# Nanobody substitutions against DmpM

A tryptophan near the C-terminus marks this site on DmpM, the stimulatory component of phenol 2-monooxygenase from Pseudomonas sp. The site also takes in several strands and a stretch of helix, and the binder is a 118-residue nanobody (VHH). The structures and binding effects described here may be plausible, but all are computed rather than measured.

Target sequence: SSLVYIAFQDNDNARYVVEAIIQDNPHAVVQHHPAMIRIEAEKRLEIRRETVEENLGRAWDVQEMLVDVITIGGNVDEDDDRFVLEWKN

Starting nanobody: EVQLVESGGGLVQPGGSLRLSCAASGFTLNSYVMSWVRQAPGKGLEWIGRIITPRFTQYNPSLQSLVTISRDNSKNTLYLQMNSLRAEDTATYYCARPSEDGFDFGYWGQGTTVTVSS

Computed backbone of the complex, before any changes:
């Protein structure tokens, strides 16, 4: 499968991150489950610090979301400004 | 085929240290959350910790001063460093990867046994 995915515990902070992911990844599909929000996309998802900070209304570190992550699938490429999941062959 | 193989277990004296390995095949470790869990004889599973990215690990609070999880992506191998070992650390140690849906650990190794003599 060429789908990348990330799933979060369903809490208030995770919801702000999920909203930012939807804004920056229009091809992504969101699935709501009890206590979990799963996001999938073909090939690539990008989570941008700037968009999350805009939604939260405060400074935010990409590492902060990882506390709420349940699972991921995809090669991780990250820096201080973004967290990217993509499949490389 | 996804496969996880733990190694590095054995007999160790109290106060000693040991590094366990988990060799992965059929997938790239860097693409998934990876966990270490253990099971002492006659006991349930105890979560040790997980690594999400090269720079982000989480640990069981009761063990965090004693353990370190790392990985070597060039060898596709996960590690568990254990220090100041005690008799209560005697267990079979497993590495695990979550299932794709995220509801359970869908992939497990066969485990490696650590015995801390008392």
């Amino acid at each position: 499968s060429s789908l990348v995915y990330i799933a979060f515990q369903d809490n208030d902070n995770a919801r702000y991150v999920v909203e930012a992911i939807i804004q920056d990844n229009p091809h992504a599909v969101v699935q709501h489950h009890p206590a979990m929000i799963r996001i999938e996309a073909e090939k690539r998802l990008e989570i941008r610090r700037e968009t999350v900070e805009e939604n939260l209304g405060r400074a935010w570190d990409v590492q902060e979301m990882l506390v709420d992550v349940i699972t991921i699938g995809g090669n991780v490429d990250e820096d201080d400004d973004r967290f990217v999941l993509e499949w490389k062959n | 085929e996804v496969q996880l193989v733990e190694s590095g277990g054995g007999l160790v004296q109290p106060g000693g240290s040991l590094r366990l390995s988990c060799a992965a095949s059929g997938f790239t470790l860097n693409s998934y959350v990876m966990s270490w869990v253990r099971q002492a004889p006659g006991k349930g599973l105890e979560w040790i910790g997980r690594i999400i990215t090269p720079r982000f690990t989480q640990y069981n609070p009761s063990l965090q001063s004693l353990v370190t999880i790392s990985r070597d992506n060039s060898k596709n191998t996960l590690y568990l460093q254990m220090n100041s070992l005690r008799a209560e650390d005697t267990a079979t140690y497993y590495c695990a990867r979550p299932s794709e849906d995220g509801f359970d650990f869908g992939y497990w190794g066969q485990g490696t046994t650590v015995t801390v003599s008392s």

Numbering runs sequentially along each chain and follows no antibody scheme. Residues belong to the nanobody unless identified as the target's.

In the starting model, CDR1 lies against target G73, G74, N75 and W87 and reaches target T71. CDR2 covers target Q63, L66, V67 and F83, and makes polar contacts with target E78 and the backbone of target V69. CDR3 meets target Y5, H33, M36 and R38. Each mutant is built on the best design so far and compared with it.

## V33F, T53Y, R55Q

Relative to the starting design, predicted binding deteriorates sharply for this mutant. Before the change, V33 rests on target T71, T53 fits against target L66 and F83 while hydrogen bonding to target E78, and R55 forms a salt bridge with that glutamate. The mutant cannot be placed reliably on the target. Two new aromatic rings may crowd the interface, and glutamine lacks the charge for a salt bridge, but these effects cannot be separated.

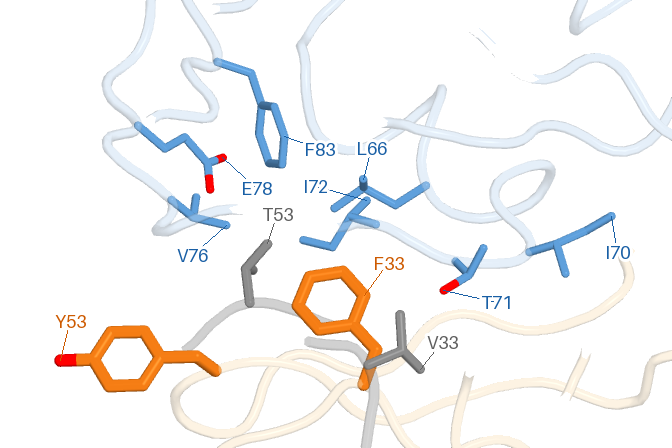
T53Y and V33F near target L66, T71, E78 and F83, with old side chains gray, new ones orange and target residues blue. Dashes in these pictures mark polar contacts in a single prediction; only those that persist from model to model count as bonds in the text.

## T28N, S31L, D101E

With these substitutions, the nanobody is predicted to grip the target less well. L31 keeps the backbone hydrogen bond to target G74 but has no hydroxyl to bond with target N75, and N28 makes no lasting contact. Y32 comes away from target G73 and W87, perhaps displaced by the larger leucine, and T53 loses its hydrogen bond to target E78. Gains elsewhere, including a backbone hydrogen bond from E101 to target R38, apparently do not compensate.

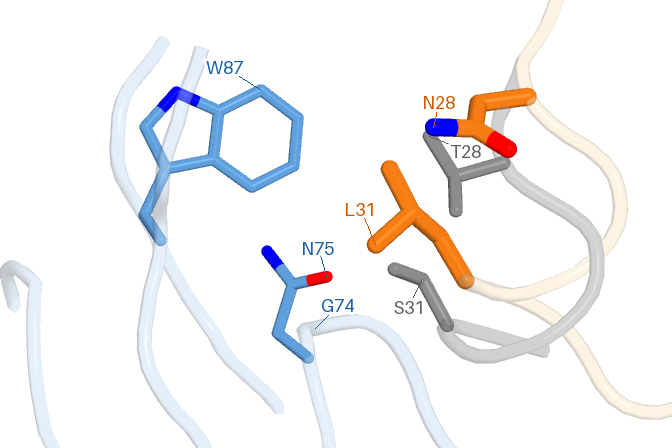
S31L and T28N with target G74, N75 and W87.

## Q58D, D101E, F103P

Applied to the starting design, this set is predicted to be detrimental to binding. In CDR3, F103 lies against target H33 and M36, whereas the much shorter proline meets target I70 instead. D58 gives up a marginal contact with target V67, and F56 also loses its packing there. Uncovering these largely nonpolar surfaces is a plausible cost.

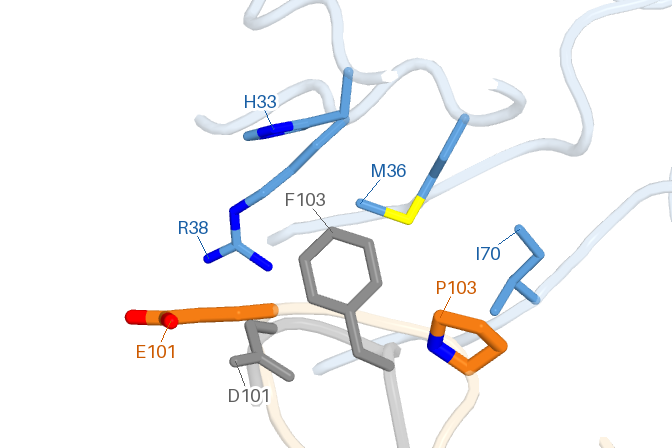
F103P and D101E with target H33, M36, R38 and I70.

## T28S, S99T, D101E, F105K

Modelled binding deteriorates for this mutant against the best design so far. None of the substituted residues does more than graze the target, before or after, so the effect may be indirect. E100 trades its contacts with target Y5 and R38 for ones with target M36 and T71, while F103 loses target M36. This suggests that CDR3 settles into a less favorable position.

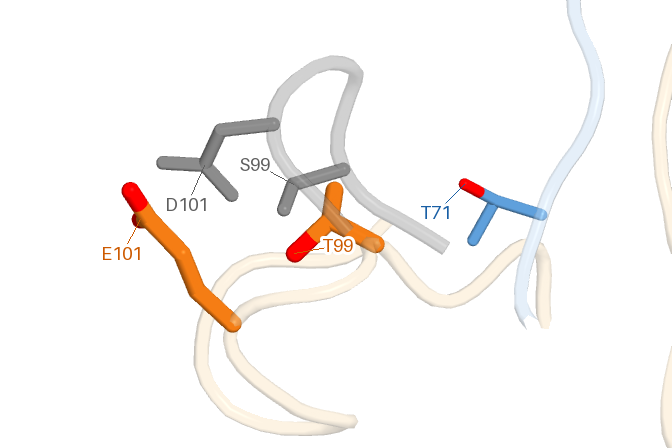
D101E and S99T near target T71, with the old binder laid onto the new pose.

## F56V, Q58F, D101Y, G102T

With these changes, the expected grip on the target is far weaker, and no dependable complex emerges. F56 in CDR2 originally spans target Q63, L66 and V67, a helical surface that valine probably cannot cover. The other substitutions add bulk at the fringe of the interface, and replacing G102 may also restrict the CDR3 backbone. Any of them could contribute.

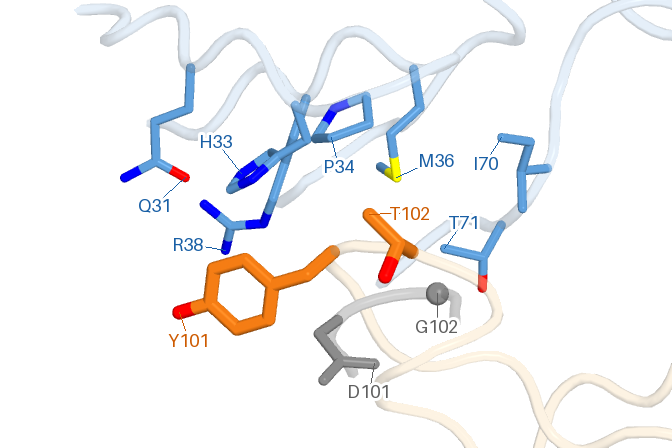
D101Y and G102T with target H33, M36, R38, I70 and T71.

## S31A, V33I, I52V

This combination is predicted to be roughly neutral for binding. A31 loses the serine's hydrogen bond to target N75 but keeps the backbone bond to target G74 and the packing on target W87. I33 rests on target T71 as valine does, and the shorter V52 only brushes target L66. T53 also loses contact with target E78, and Y32 with target G73. The contacts do not explain why these losses cost so little. The starting design stays in place.

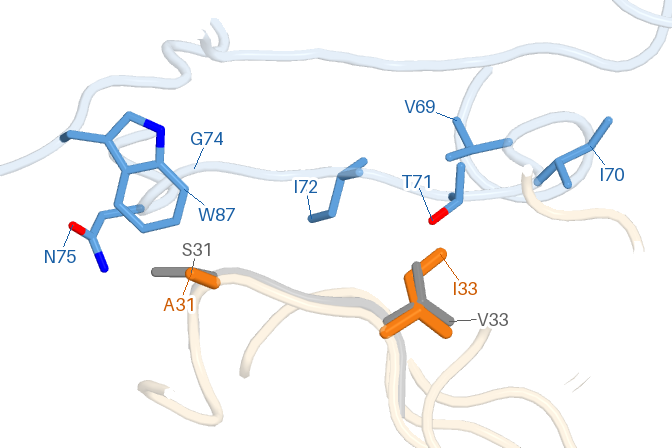
S31A and V33I with target T71, I72, G74, N75 and W87.

## T28D, S31A, Y32H, V33I

Relative to the starting design, predicted binding improves with this reworked CDR1. D28 hydrogen bonds to target N75, which threonine hardly reaches, and A31 packs against the same asparagine while keeping its backbone bond to target G74. H32 exchanges the tyrosine's packing on target G73 and W87 for a hydrogen bond to the backbone of target I72. The longer I33 touches target I72 as well as T71. Elsewhere, R50 gains a bond to the backbone of target L66, and P98 meets target T71.

S31A and V33I give no predicted gain alongside I52V, which hints that D28 or H32 matters here, although neither is tested alone. All four substitutions are carried forward.

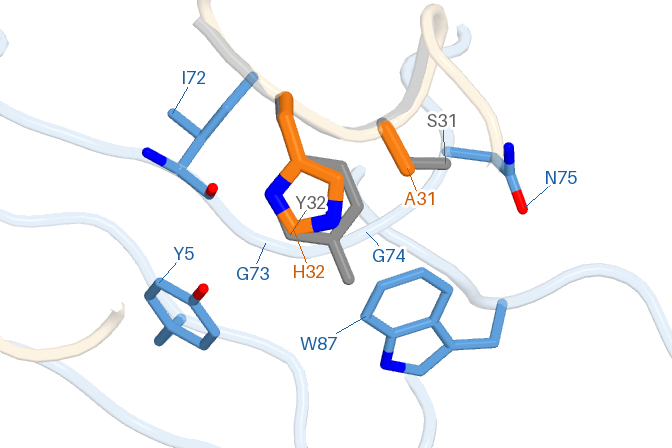
S31A and Y32H with target I72, G73, G74, N75 and W87.

## S99P, F103L, G106Y

With these CDR3 substitutions, the nanobody is predicted to grip the target far better. S99 only skims target T71, whereas P99 makes a backbone hydrogen bond to it. Proline restricts the backbone and may hold the loop in a shape suited to binding. L103 covers target H33 and M36 as phenylalanine does, possibly with an easier fit, and Y106 comes just within reach of target I70. These modest contact changes do not fully account for so large a gain. All three substitutions are carried forward.

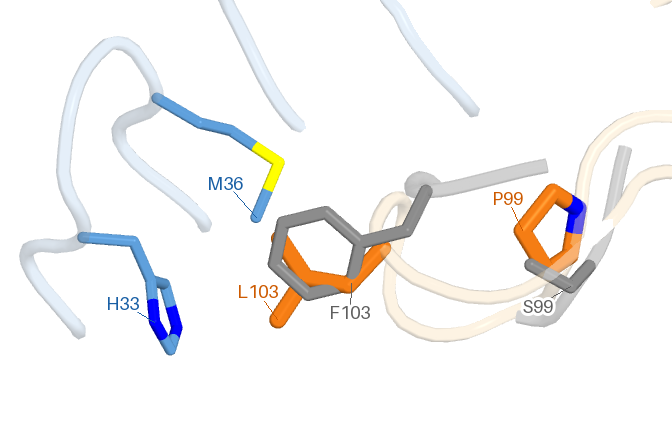
F103L and S99P with target H33 and M36.

## L29I, I52V, P54A

Applied to the best design so far, this set is predicted to be slightly beneficial. Position 29 has no stable target contact with either side chain, V52 keeps the isoleucine's packing on target L66, and A54 gives up the proline's contact with target V76. The contacts offer no clear reason for the small gain, though CDR2 may sit more comfortably without proline. This mutant becomes the best design so far.

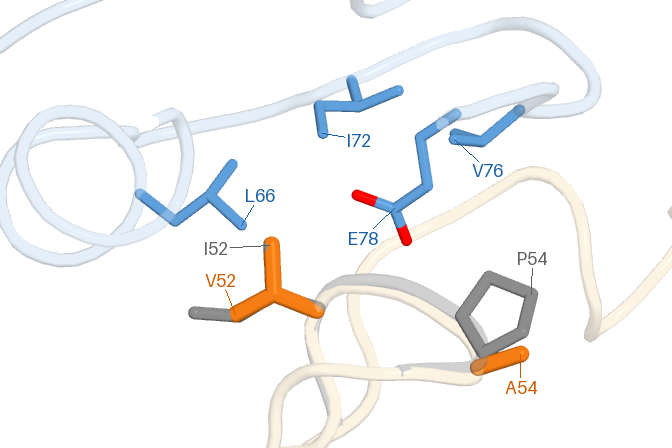
I52V and P54A with target L66, I72, V76 and E78.

## D28T, A31S, I33V, L103F

Computed binding deteriorates when these positions return to their starting residues. T28 loses the hydrogen bond to target N75, although S31 supplies its own. V33 keeps target T71 but falls short of target V69 and I72, and F103 touches target H33 without M36. V52 also loses target L66. Thinner hydrophobic packing across the loops is a likely cause.

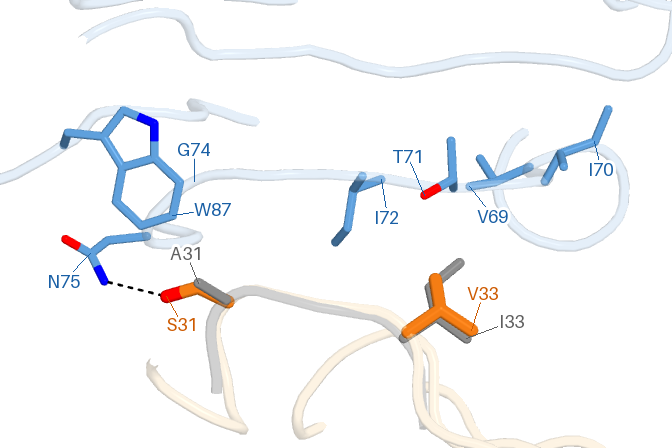
A31S and I33V with target V69, T71, I72, N75 and W87.

## T53N, R55N, L103Q

With these amide side chains, the predicted grip is much weaker, and the binding orientation is uncertain. In the best design so far, T53 nestles among target L66, V76 and F83 and bonds to target E78, R55 lies along that glutamate, and L103 covers target H33 and M36. Amides are costly to bury without hydrogen bond partners, so N53 and Q103 may suit these surroundings poorly.

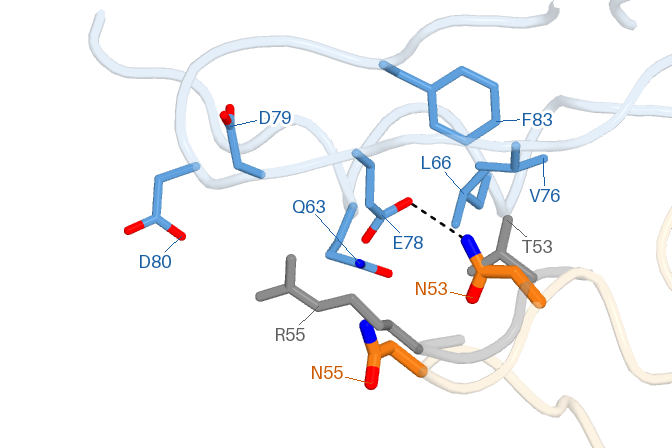
T53N and R55N with target L66, V76, E78, D79 and F83.

## L103F, F105P, Y106D

These CDR3 substitutions are predicted to be detrimental to binding. F103 meets target H33 and M36 just as leucine does, and positions 105 and 106 have no persistent contact before or after. The only recorded contact to disappear is that of I33 with target V69, which explains little. An altered loop shape or a poorer fit of the aromatic ring could be responsible.

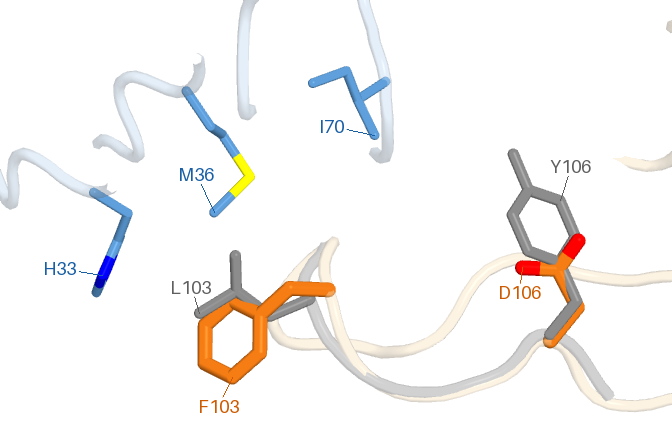
L103F and Y106D with target H33, M36 and I70.

## A31S, T53S, D104G, F105K

Relative to the best design so far, predicted binding is essentially unchanged. S53 keeps the hydrogen bond to target E78 but, lacking the threonine's methyl group, loses its packing on target L66, V76 and F83. New backbone bonds from A54 and R55 to target E78 may offset this and the reduced packing of I33 and V52. S31 bonds to target N75 as D28 lets go, while G104 and K105 make no lasting contact. These substitutions are not carried forward.

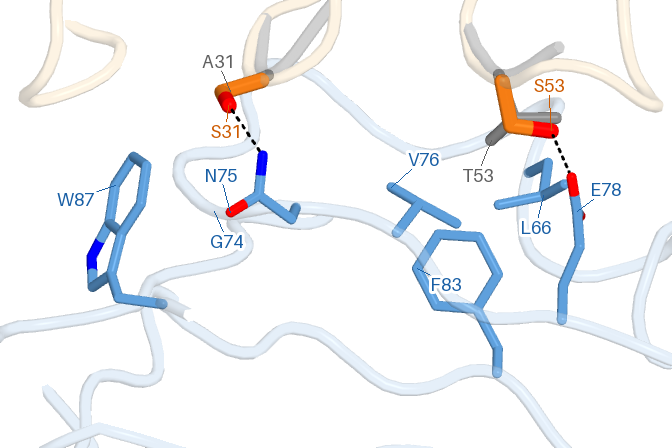
A31S and T53S with target L66, N75, E78, F83 and W87.

## R50F, P98Y, L103T

With this set, the nanobody is expected to grip far less well, and the model finds no convincing placement. R50 in CDR2 donates hydrogen bonds to the backbone of target L66 and V69, which a phenylalanine side chain cannot do. Tyrosine may be too large where P98 meets target T71, and threonine may be too short and polar to replace L103 on target H33 and M36. Their separate shares are unknown.

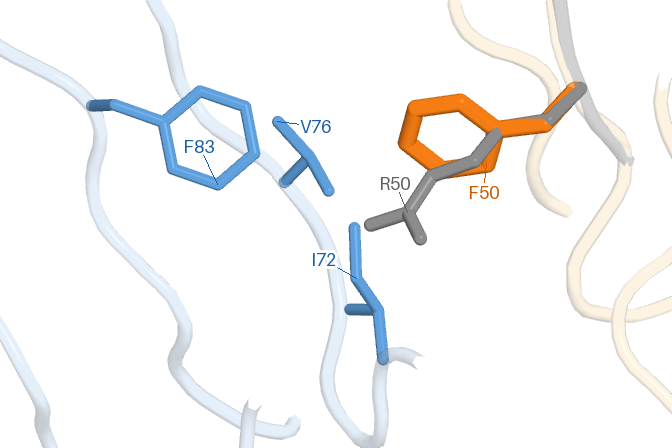
R50F near target I72, V76 and F83, with the old binder laid onto the new pose.

## A31S, P99S, L103F

Applied together, these reversions are predicted to weaken binding. Each position keeps its partners: S31 with target G74, N75 and W87, S99 with target T71, and F103 with target H33 and M36. However, I33 slips off target V69 and I72, while N30 gains a bond to target N75. Because serine also makes the backbone bond to target T71, any advantage of P99 probably lies in loop shape or stiffness.

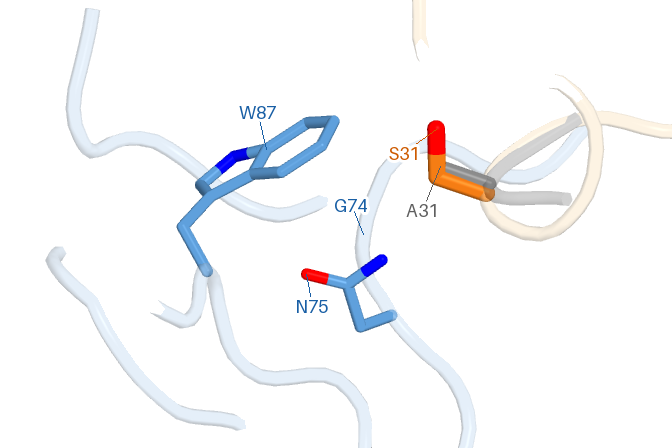
A31S with target G74, N75 and W87.

## A31T, I33Q, F56L, E100I

Modelled binding deteriorates steeply for this mutant, leaving no trustworthy structure to inspect. Glutamine puts a polar group where I33 lies on target V69, T71 and I72, and leucine removes the ring that covers target Q63, L66 and V67. Beta-branched residues replace both A31, beside target G74, and E100, beside target Y5 and R38. With all three loops altered, several disruptions may add up.

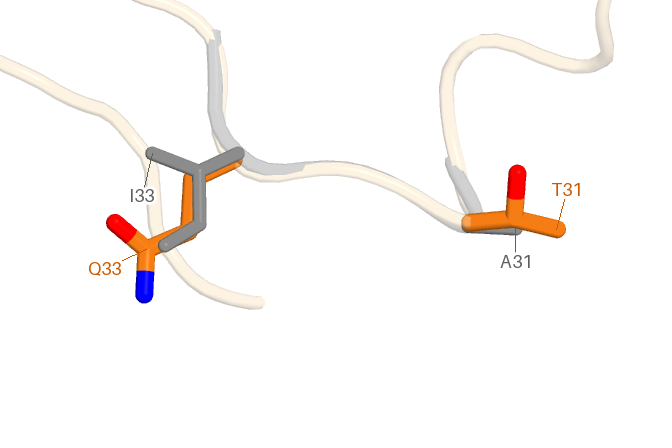
A31T and I33Q, with the old binder laid onto the new pose and no target residue close enough to be drawn.

## D28L, A31W, T53Y

With these larger side chains, the predicted grip is far poorer, and no reliable complex forms in the model. Leucine cannot reproduce the hydrogen bond from D28 to target N75. Tryptophan probably crowds the close approach of A31 to target G74 and W87, and tyrosine may overfill the space around T53 among target L66, V76 and F83. Both mutants containing T53Y fare very badly, although neither isolates it.

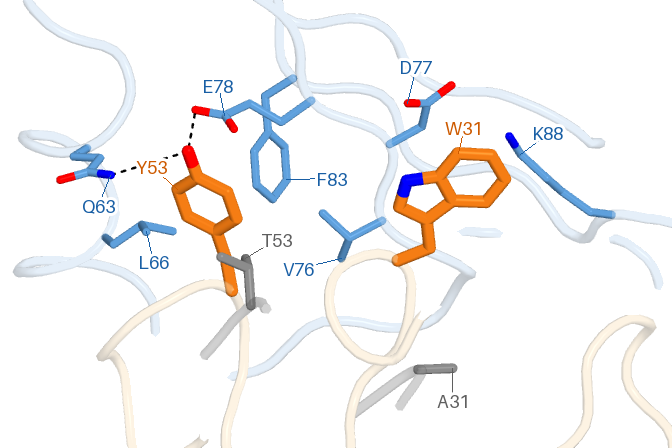
T53Y and A31W with target L66, V76, E78, F83 and K88.

## T28D, L29I, S31A, Y32H, V33I, I52V, P54A, S99P, F103L and G106Y together

The best design overall carries these substitutions. Its interface is modelled with confidence, and its predicted binding is far better than that of the starting nanobody.

Final sequence: EVQLVESGGGLVQPGGSLRLSCAASGFDINAHIMSWVRQAPGKGLEWIGRIVTARFTQYNPSLQSLVTISRDNSKNTLYLQMNSLRAEDTATYYCARPPEDGLDFYYWGQGTTVTVSS

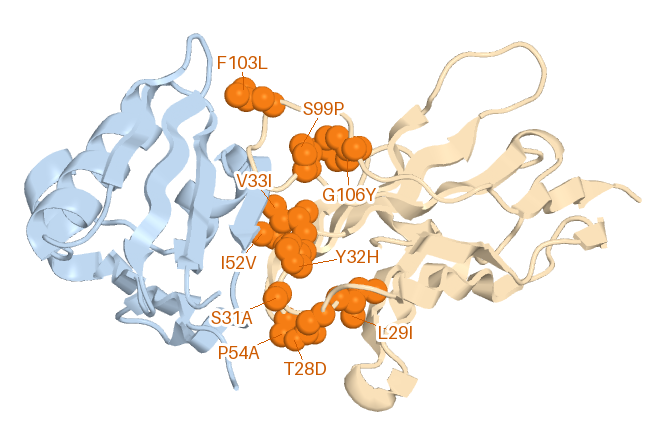
The whole final complex, with the target pale blue, the binder pale orange and side chains that differ from the start as orange spheres.

## What DmpM wants from a binder

The predictions favor a binder that hydrogen bonds along the target segment from L66 to N75, often to its backbone. R50 engages target L66 and V69, P99 target T71, H32 target I72 and A31 target G74. In CDR1, they favor a small residue at 31, isoleucine at 33 and a polar partner for target N75, which either D28 or S31 can provide.

In CDR2, the favored designs keep arginine at 50, a small hydroxyl side chain at 53 facing target E78, R55 beside that glutamate and phenylalanine at 56 on the helix. In CDR3, they have prolines at 98 and 99, E100 against target Y5 and R38, and leucine at 103 on target H33 and M36. Every mutant that restores F103 is predicted to bind less well.

The predictions argue against bulky residues at 31 and 53, an aromatic or polar residue at 33, polar residues or proline at 103, and removal of R50 or F56. Every mutant combines several substitutions, so these preferences for single positions remain inferences.